# Mutating a nanobody against a mechanosensitive channel protein

The target is a mechanosensitive ion channel family protein from Planctomycetota, possibly a single domain of it.

Target sequence: MKQEEIINLVQQKLDMHQPKDYRLDVEPRSVRQEQDWWFVGVKPSTAGIRRYSYYDVMAQVSREIEDQCGVNITLVPPPSGVRRKD

Starting nanobody: QVQLQESGGGLVQAGGSLRLSCTTSGLDLDRSILSWFRQAPGEEREFVGAIIWRPEFEDYADSVKGRFTISRDNAKNTFYLQMNSLKTEDTAVYYCAAIAMSPRGGGEQKDYWGQGTQVTVSS

Backbone model:
Amino acid sequence: MKQEEIINLVQQKLDMHQPKDYRLDVEPRSVRQEQDWWFVGVKPSTAGIRRYSYYDVMAQVSREIEDQCGVNITLVPPPSGVRRKD
Amino acid sequence: QVQLQESGGGLVQAGGSLRLSCTTSGLDLDRSILSWFRQAPGEEREFVGAIIWRPEFEDYADSVKGRFTISRDNAKNTFYLQMNSLKTEDTAVYYCAAIAMSPRGGGEQKDYWGQGTQVTVSS
């Protein structure tokens, strides 16, 4: 899959599992592929969120994409306050 | 089947240090969010910290930043909570937890919890 397709797929799955009090959105500049593995940064719309629900949604979406689409993928927090691509 | 078991809890003086271990079986540590929570009597379970190995990421509650560190040892199927500069308000039952980020890495369930270990910090 292409990077744009990964971004759209992840966001579509996130939109099926959005938390009650804030949004989760893909951080497009954080998306990278290492060999056959995708890493996708997911950023909450606000600070001070309950971390378990954030991690739970990211893990659920990672699992659904791998199971349903056969894509090796990990959703992760983007690096705080910084991002330059490697 | 996945199992998590905490150990290393006990009584410690304020200002002291303690290391908790979470021994796992049936879990792929490289494809899991490895975390610690705690619960004091009459309170809700509180997030302490979490790590992801790849890419490397660490997150800690503000109340423990700079004092607590999570680490892991894949050869022993174990991850740890190193607690330094302990305070009486750190007294709680500590739980290790894992969230499997792959259906291949932990079976059908996503969330796994230990049974808890007591940490008591005396003044």

The site combines a helical face, running from target Arg51 to Asp67, with strands bearing Glu34, Trp37, Phe39, Thr74 and Val76. The nanobody's framework covers target Tyr52 and Tyr55, its CDR2 reaches the strands, and its CDR3 follows the helix toward target Arg63 and Glu66. Residues are numbered sequentially along each chain, not by an antibody convention.

All structures and outcomes here come from computation, and no affinity has been measured. Each variant is compared with its parent, the best design at that point.

## 1. M101T

M101T is expected to enhance affinity. In CDR3, Met101 lies against target Ala59 and Thr74. The shorter threonine keeps Ala59 and adds a backbone hydrogen bond to target Ser62, although binder Gly107 loses its bond to target Arg63. A compact side chain may let the loop settle against the helix. This variant becomes the parent.

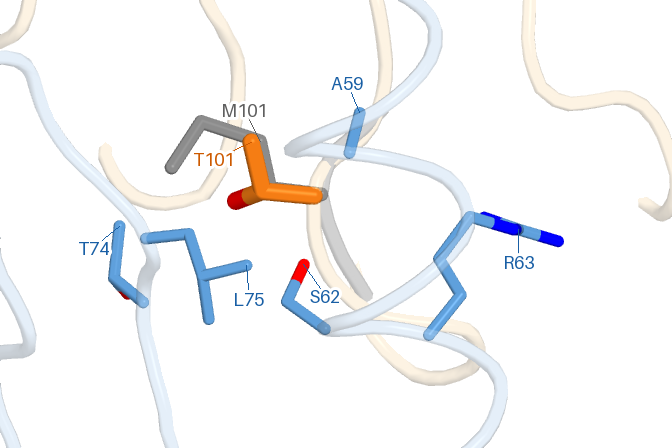
M101T beside target Ala59, Ser62 and Thr74, with the old side chain gray, the new one orange and target residues blue. Only one of the repeated predictions is pictured each time, with dashes for its possible hydrogen bonds; only those that persist from model to model count as bonds in the text.

## 2. R31K + Q109G + D111Y

With R31K + Q109G + D111Y, the nanobody is more likely to bind, by the model. Binder Asp111 hydrogen-bonds to target Tyr52 but sits near the like charge of target Asp56, whereas tyrosine rests against both. In CDR1, Lys31 gives up the arginine's contact with target Trp37, and binder position 109 remains peripheral. Relief of charge repulsion is a plausible explanation, though no mutation is isolated. All three are carried forward.

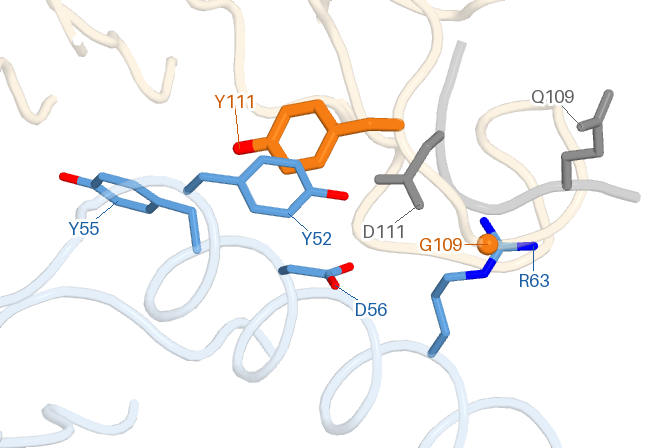
D111Y and Q109G with target Tyr52, Asp56 and Arg63.

## 3. G109E + Y111G

G109E + Y111G is expected to reduce affinity. Binder Glu109 gains a backbone hydrogen bond to target Arg63, but binder Ser102 and Gly107 lose theirs. Glycine at 111 has no ring to lay against target Tyr52 and Asp56. Either change could be responsible, and the parent stays.

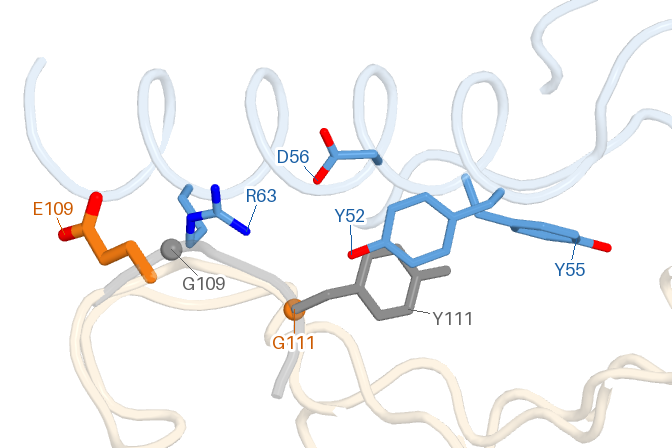
Y111G and G109E near target Tyr52, Asp56 and Arg63.

## 4. G109A

By the model, G109A makes binding less likely. Binder Gly109 only grazes target Gln60 and Arg63, while alanine forms a backbone hydrogen bond to the first and leans on the second. These added contacts do not explain the result. The loop may need the backbone freedom of glycine, which is retained.

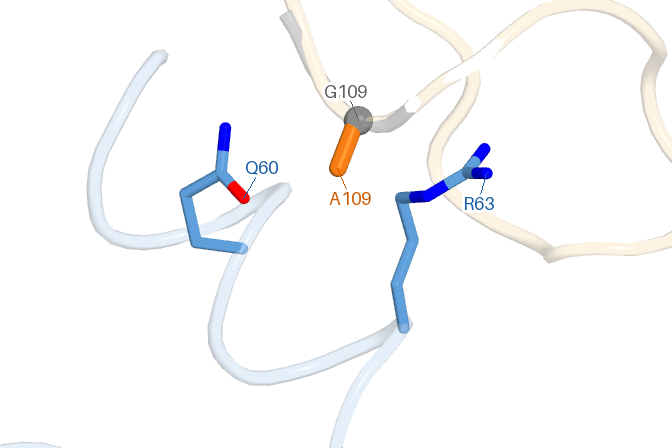
G109A beside target Gln60 and Arg63.

## 5. P55L + I99L + T101F

A large reduction in affinity is expected from P55L + I99L + T101F. Binder Leu55 keeps target Phe39 but loses Val76, while binder Leu99 adds target Tyr55. The bulky Phe101 leaves target Ala59 for Trp37 and Thr74 on the strands. Larger side chains may disturb the fit of both loops, but their effects cannot be separated. None is kept.

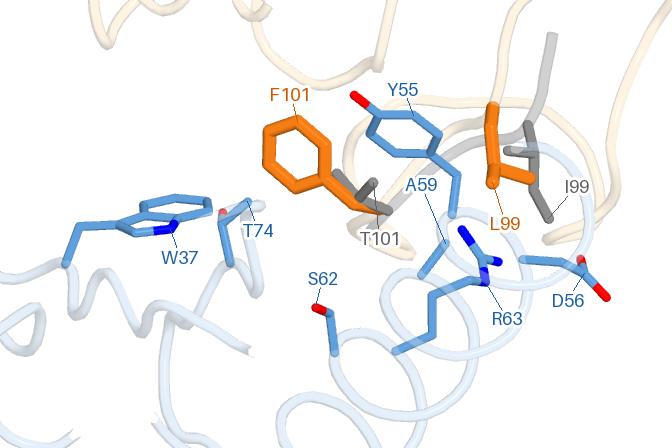
T101F and I99L among target Trp37, Tyr55, Ala59 and Thr74.

## 6. I52S

I52S leaves the nanobody much less likely to bind, by the model. Ile52 in CDR2 rests on target Val76, whereas serine finds no stable partner. Neighboring CDR2 residues pick up contacts, but these apparently cannot replace the hydrophobic pairing. Isoleucine stays.

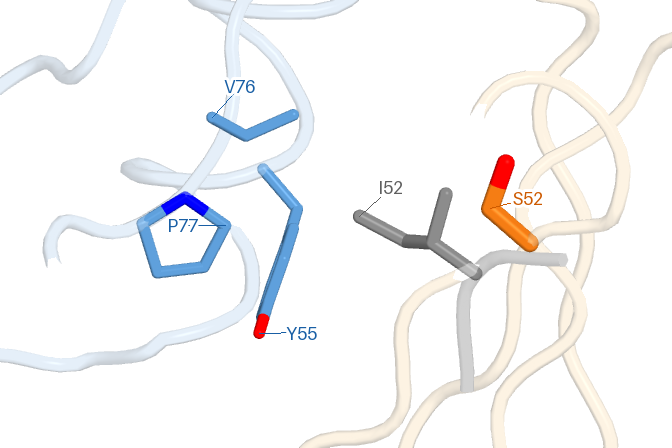
I52S near target Tyr55, Val76 and Pro77.

## 7. T101E

T101E is expected to reduce affinity sharply and is discarded. Binder Thr101 sits against target Ala59, but the glutamate variant cannot be placed reliably on the target, so its contacts are unknown. Burying a charge here, in the vicinity of target Glu66, may be costly.

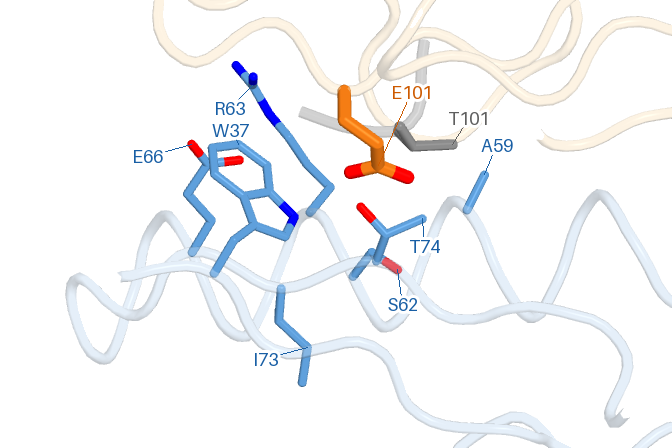
T101E with target Ala59, Ser62, Arg63 and Glu66.

## 8. P55L + Y111F

The model makes P55L + Y111F far less likely to bind. The nanobody shifts: its Leu55 adds target Arg32 to the proline's partners, and its Phe111 meets target Tyr55 in place of Tyr52. Binder Thr101 and Pro103 lose contact with target Ala59 and Arg63, respectively. Proline's rigidity or tyrosine's hydroxyl may help set the alignment, and the parent keeps both.

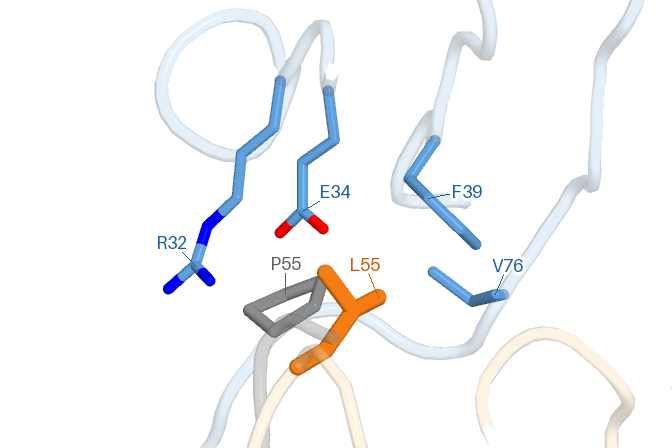
P55L near target Arg32, Phe39 and Val76, with the parent laid onto the new pose.

## 9. A50G + T101S + Y111P

A50G + T101S + Y111P is expected to reduce affinity greatly. In the parent, Ala50 touches target Tyr55, Thr101 touches target Ala59, and Tyr111 covers target Tyr52 and Asp56. Each mutation trims packing surface, and proline also constrains the backbone. No dependable complex emerges, so the cause remains uncertain and the variant is dropped.

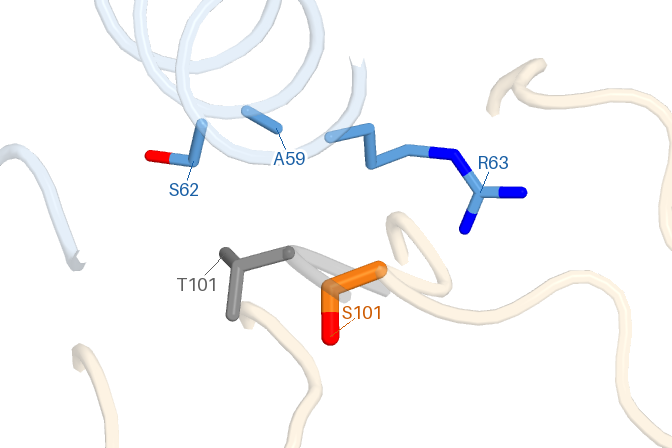
T101S near target Ala59, Ser62 and Arg63, with the variant laid onto the parent's pose.

## 10. F57V + E108G

F57V + E108G is expected to enhance affinity. In CDR2, Phe57 contacts target Pro77, while valine fits against both Val76 and Pro77, suggesting that a small branched group suits this nonpolar patch. Binder position 108 only brushes target Arg63 in either form, and binder Gly107 loses its backbone bond to that arginine. This variant is the new parent.

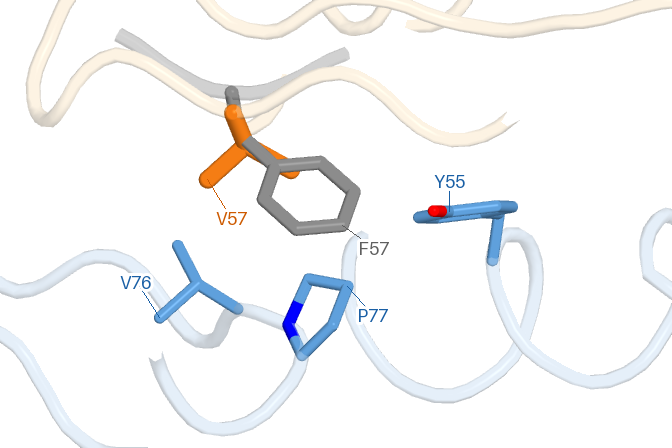
F57V beside target Tyr55, Val76 and Pro77.

## 11. R54F + G109E + Y111F

With R54F + G109E + Y111F, binding is much less likely, by the model. Binder Phe54 still touches target Glu34 but cannot form the arginine's salt bridge. Binder Glu109 loses the backbone bond to target Gln60 that glycine makes in this parent. As in variant 8, the nanobody shifts and its Phe111 trades target Tyr52 for Tyr55. Any of these could matter, and none is adopted.

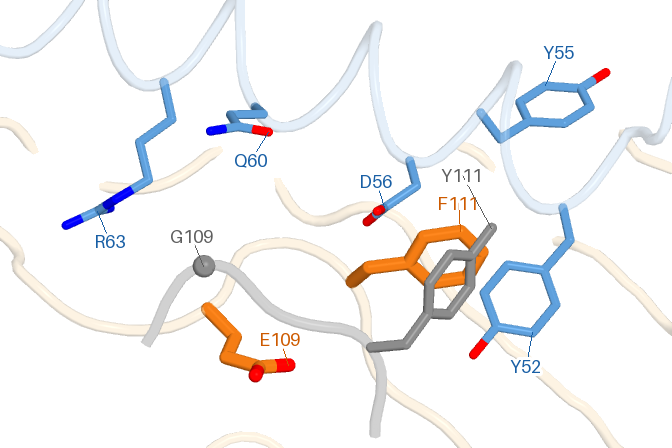
Y111F and G109E with target Tyr52, Tyr55, Asp56 and Gln60.

## 12. A100P

A100P leaves the expected affinity essentially unchanged. Alanine and proline at this CDR3 position both make only glancing contact with target Ala59 and Arg63, which may explain the tolerance. Binder Tyr111 gains a hydrogen bond to the backbone of target Tyr52 without evident benefit. The parent keeps alanine.

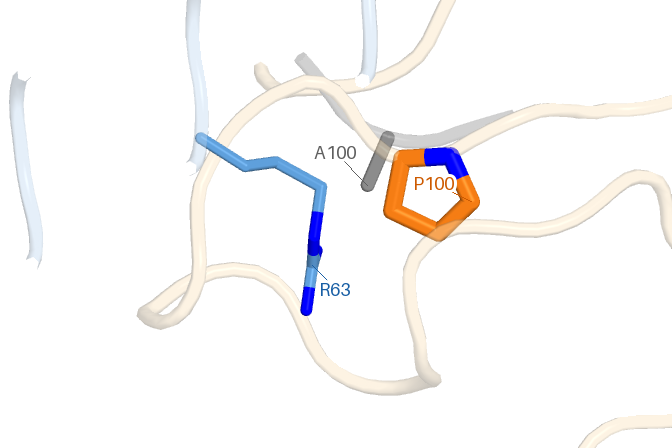
A100P beside target Arg63.

## 13. V57F + G109Q + Y111D

V57F + G109Q + Y111D, which restores three starting residues, is expected to reduce affinity substantially. Binder Phe57 exchanges target Val76 for Tyr55, binder Gln109 lacks the bond to target Gln60, and binder Asp111 again approaches target Asp56. The result agrees with the proposed charge repulsion without isolating it. The parent stands.

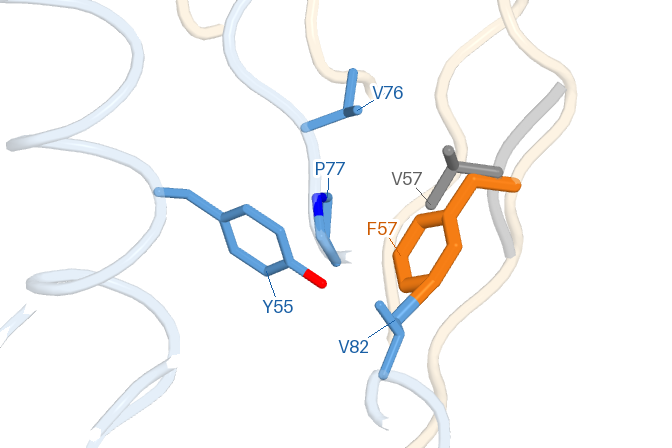
V57F among target Tyr55, Val76 and Pro77.

## 14. T101L + S102M

By the model, T101L + S102M is far less likely to bind. Binder Ser102 hydrogen-bonds to target Glu66 and, through its backbone, to target Arg63. Methionine instead lies on target Trp37 and Phe39, while binder Leu101 moves from target Ala59 to Thr74 as the pose shifts. The hydrophobic pair seems to draw CDR3 toward the strands and is not kept.

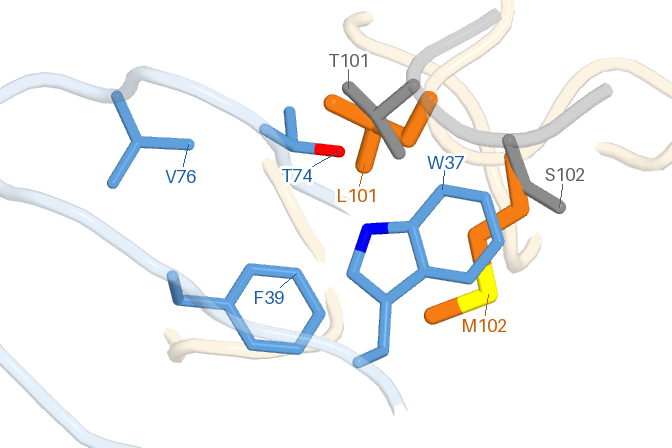
T101L and S102M near target Trp37, Phe39 and Thr74, with the parent laid onto the new pose.

## 15. G108E

G108E is about as likely to bind as its parent, by the model. Neither residue does more than skim target Arg63. Because this mutation undoes half of variant 10 at no clear cost, F57V probably accounts for that earlier gain. Glycine remains.

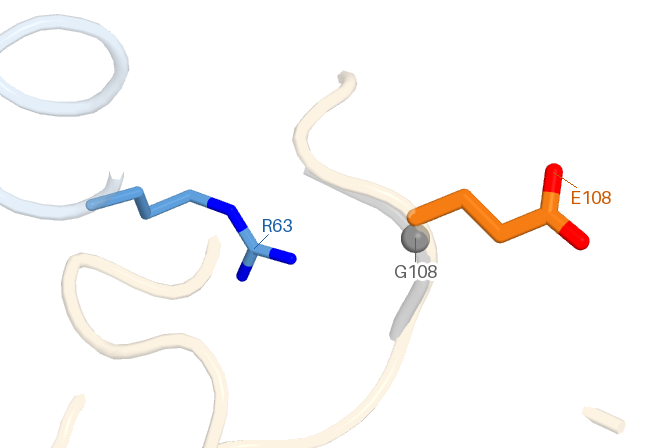
G108E beside target Arg63.

## 16. I99V + T101I + P103V

A steep fall in affinity is expected for I99V + T101I + P103V. All three binder positions keep their partners, with Ile101 adding target Thr74 and Val103 a backbone bond to target Glu66. Target Arg63 bonds to the backbone of binder Gly109 in place of Ser102. These modest changes do not readily explain so large an effect. The variant is set aside.

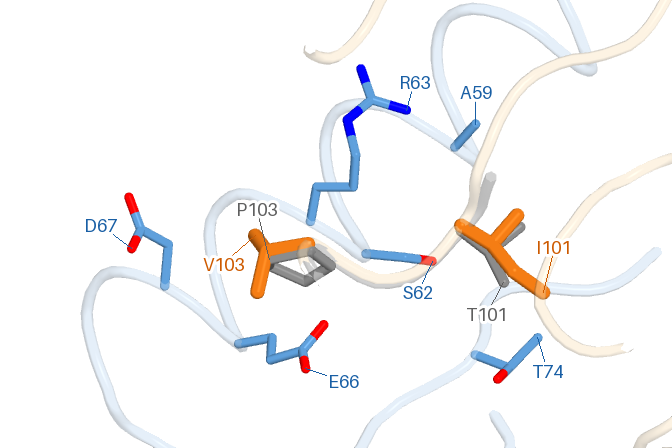
T101I and P103V with target Ala59, Arg63, Glu66, Asp67 and Thr74.

## 17. I52F

I52F is expected to reduce affinity. The ring preserves isoleucine's contact with target Val76 and also reaches target Tyr55 and Pro77, so lost packing is not the explanation. Taken with I52S, this suggests that the position needs a hydrophobic side chain of moderate size. Isoleucine is retained.

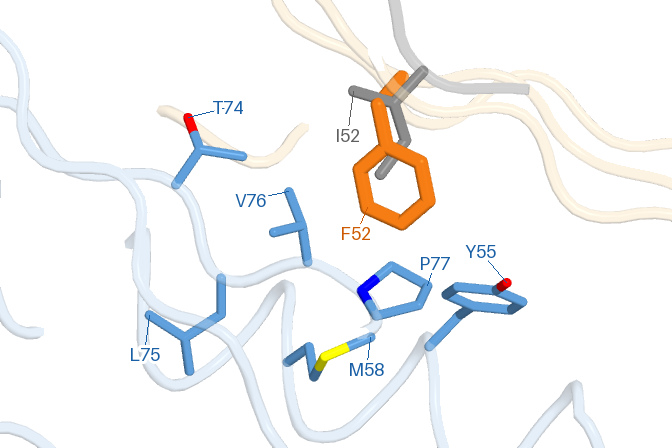
I52F among target Tyr55, Val76 and Pro77.

## 18. I99M + S102N + G107Q

I99M + S102N + G107Q makes binding far less likely, by the model. In the parent, Ile99 rests on target Ala59, Ser102 bonds to target Arg63 and Glu66, and Gly107 lies at the margin. The variant's placement is too uncertain for contacts to explain the result, and it is discarded.

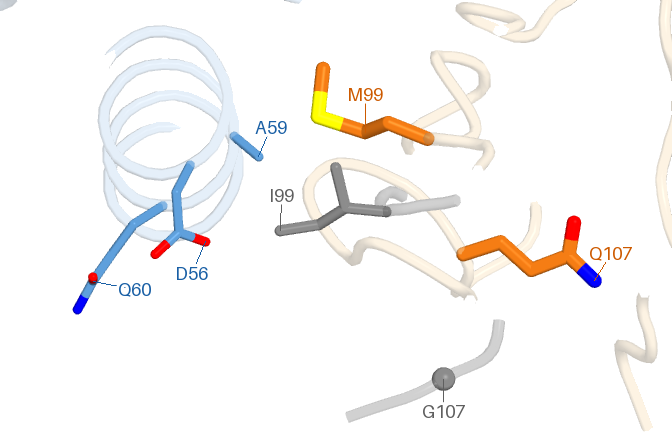
I99M and G107Q near target Asp56, Ala59 and Gln60.

## 19. D59I + G109Y

D59I + G109Y is expected to reduce affinity severely. Asp59 in CDR2 forms a salt bridge with target Arg51 and a hydrogen bond to target Tyr55, neither of which an isoleucine side chain can make. The nanobody adopts a different pose, with its Ile59 on target Arg32, Glu34 and Phe39 and its Tyr109 on target Ala59 and Arg63. Loss of a polar anchor is a plausible cause, but replacing the glycine may contribute. Neither mutation is kept.

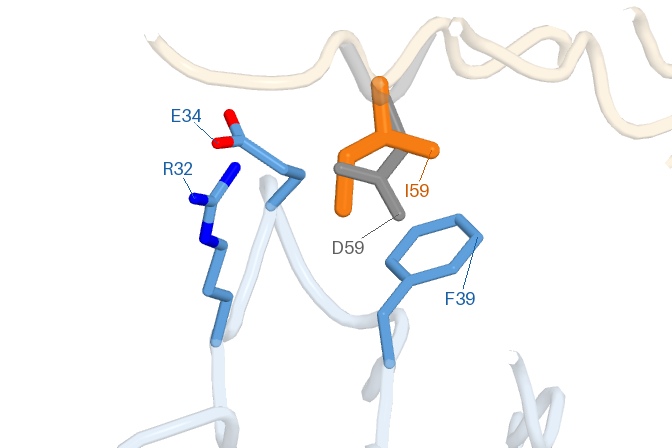
D59I near target Arg32, Glu34 and Phe39, with the parent laid onto the new pose.

## The resulting design

The best design is variant 10, which carries R31K + F57V + M101T + E108G + Q109G + D111Y. By the model, it is far more likely to bind than the starting nanobody.

Final sequence: QVQLQESGGGLVQAGGSLRLSCTTSGLDLDKSILSWFRQAPGEEREFVGAIIWRPEVEDYADSVKGRFTISRDNAKNTFYLQMNSLKTEDTAVYYCAAIATSPRGGGGGKYYWGQGTQVTVSS

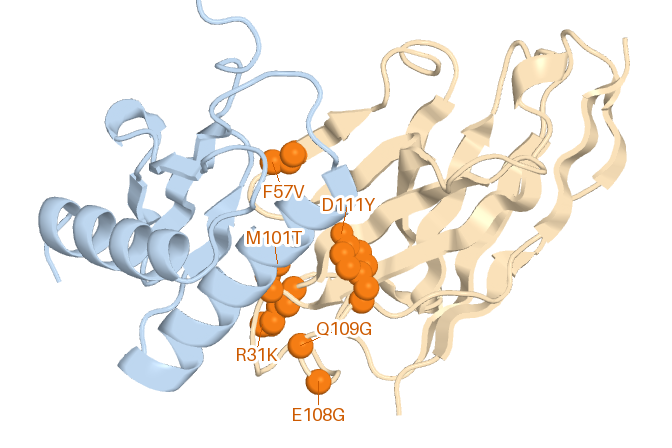
The final complex, with the target pale blue, the binder pale orange and side chains that differ from the start as orange spheres.

## What this target wants from a binder

Around target Phe39, Val76 and Pro77, the predictions favor compact hydrophobic residues in CDR2: Ile52, Pro55 and Val57. Charged partners flank this patch, with binder Arg54 pairing with target Glu34 and binder Asp59 with target Arg51.

On the helix, the favored design covers target Tyr52 and Tyr55 with binder Ile33, Phe37, Phe47, Ala50, Tyr111 and Trp113. Further along, binder Ile99 and the small Thr101 meet target Ala59, while binder Ser102, Pro103 and Arg104 supply hydrogen bonds, packing and a positive charge around target Arg63 and Glu66. Glycine is preferred at binder position 109, whereas positions 100 and 108 tolerate the alternatives tried.

Single mutations in the binder argue against serine or phenylalanine at 52, glutamate at 101 and alanine at 109. Combined mutations suggest, less directly, avoiding an acid beside target Asp56, bulky hydrophobic groups at binder positions 101 and 102, and loss of the CDR2 salt bridges. Overall, the predictions favor side chains that match the site in size and charge while preserving the pose, and extra contacts alone are a poor guide.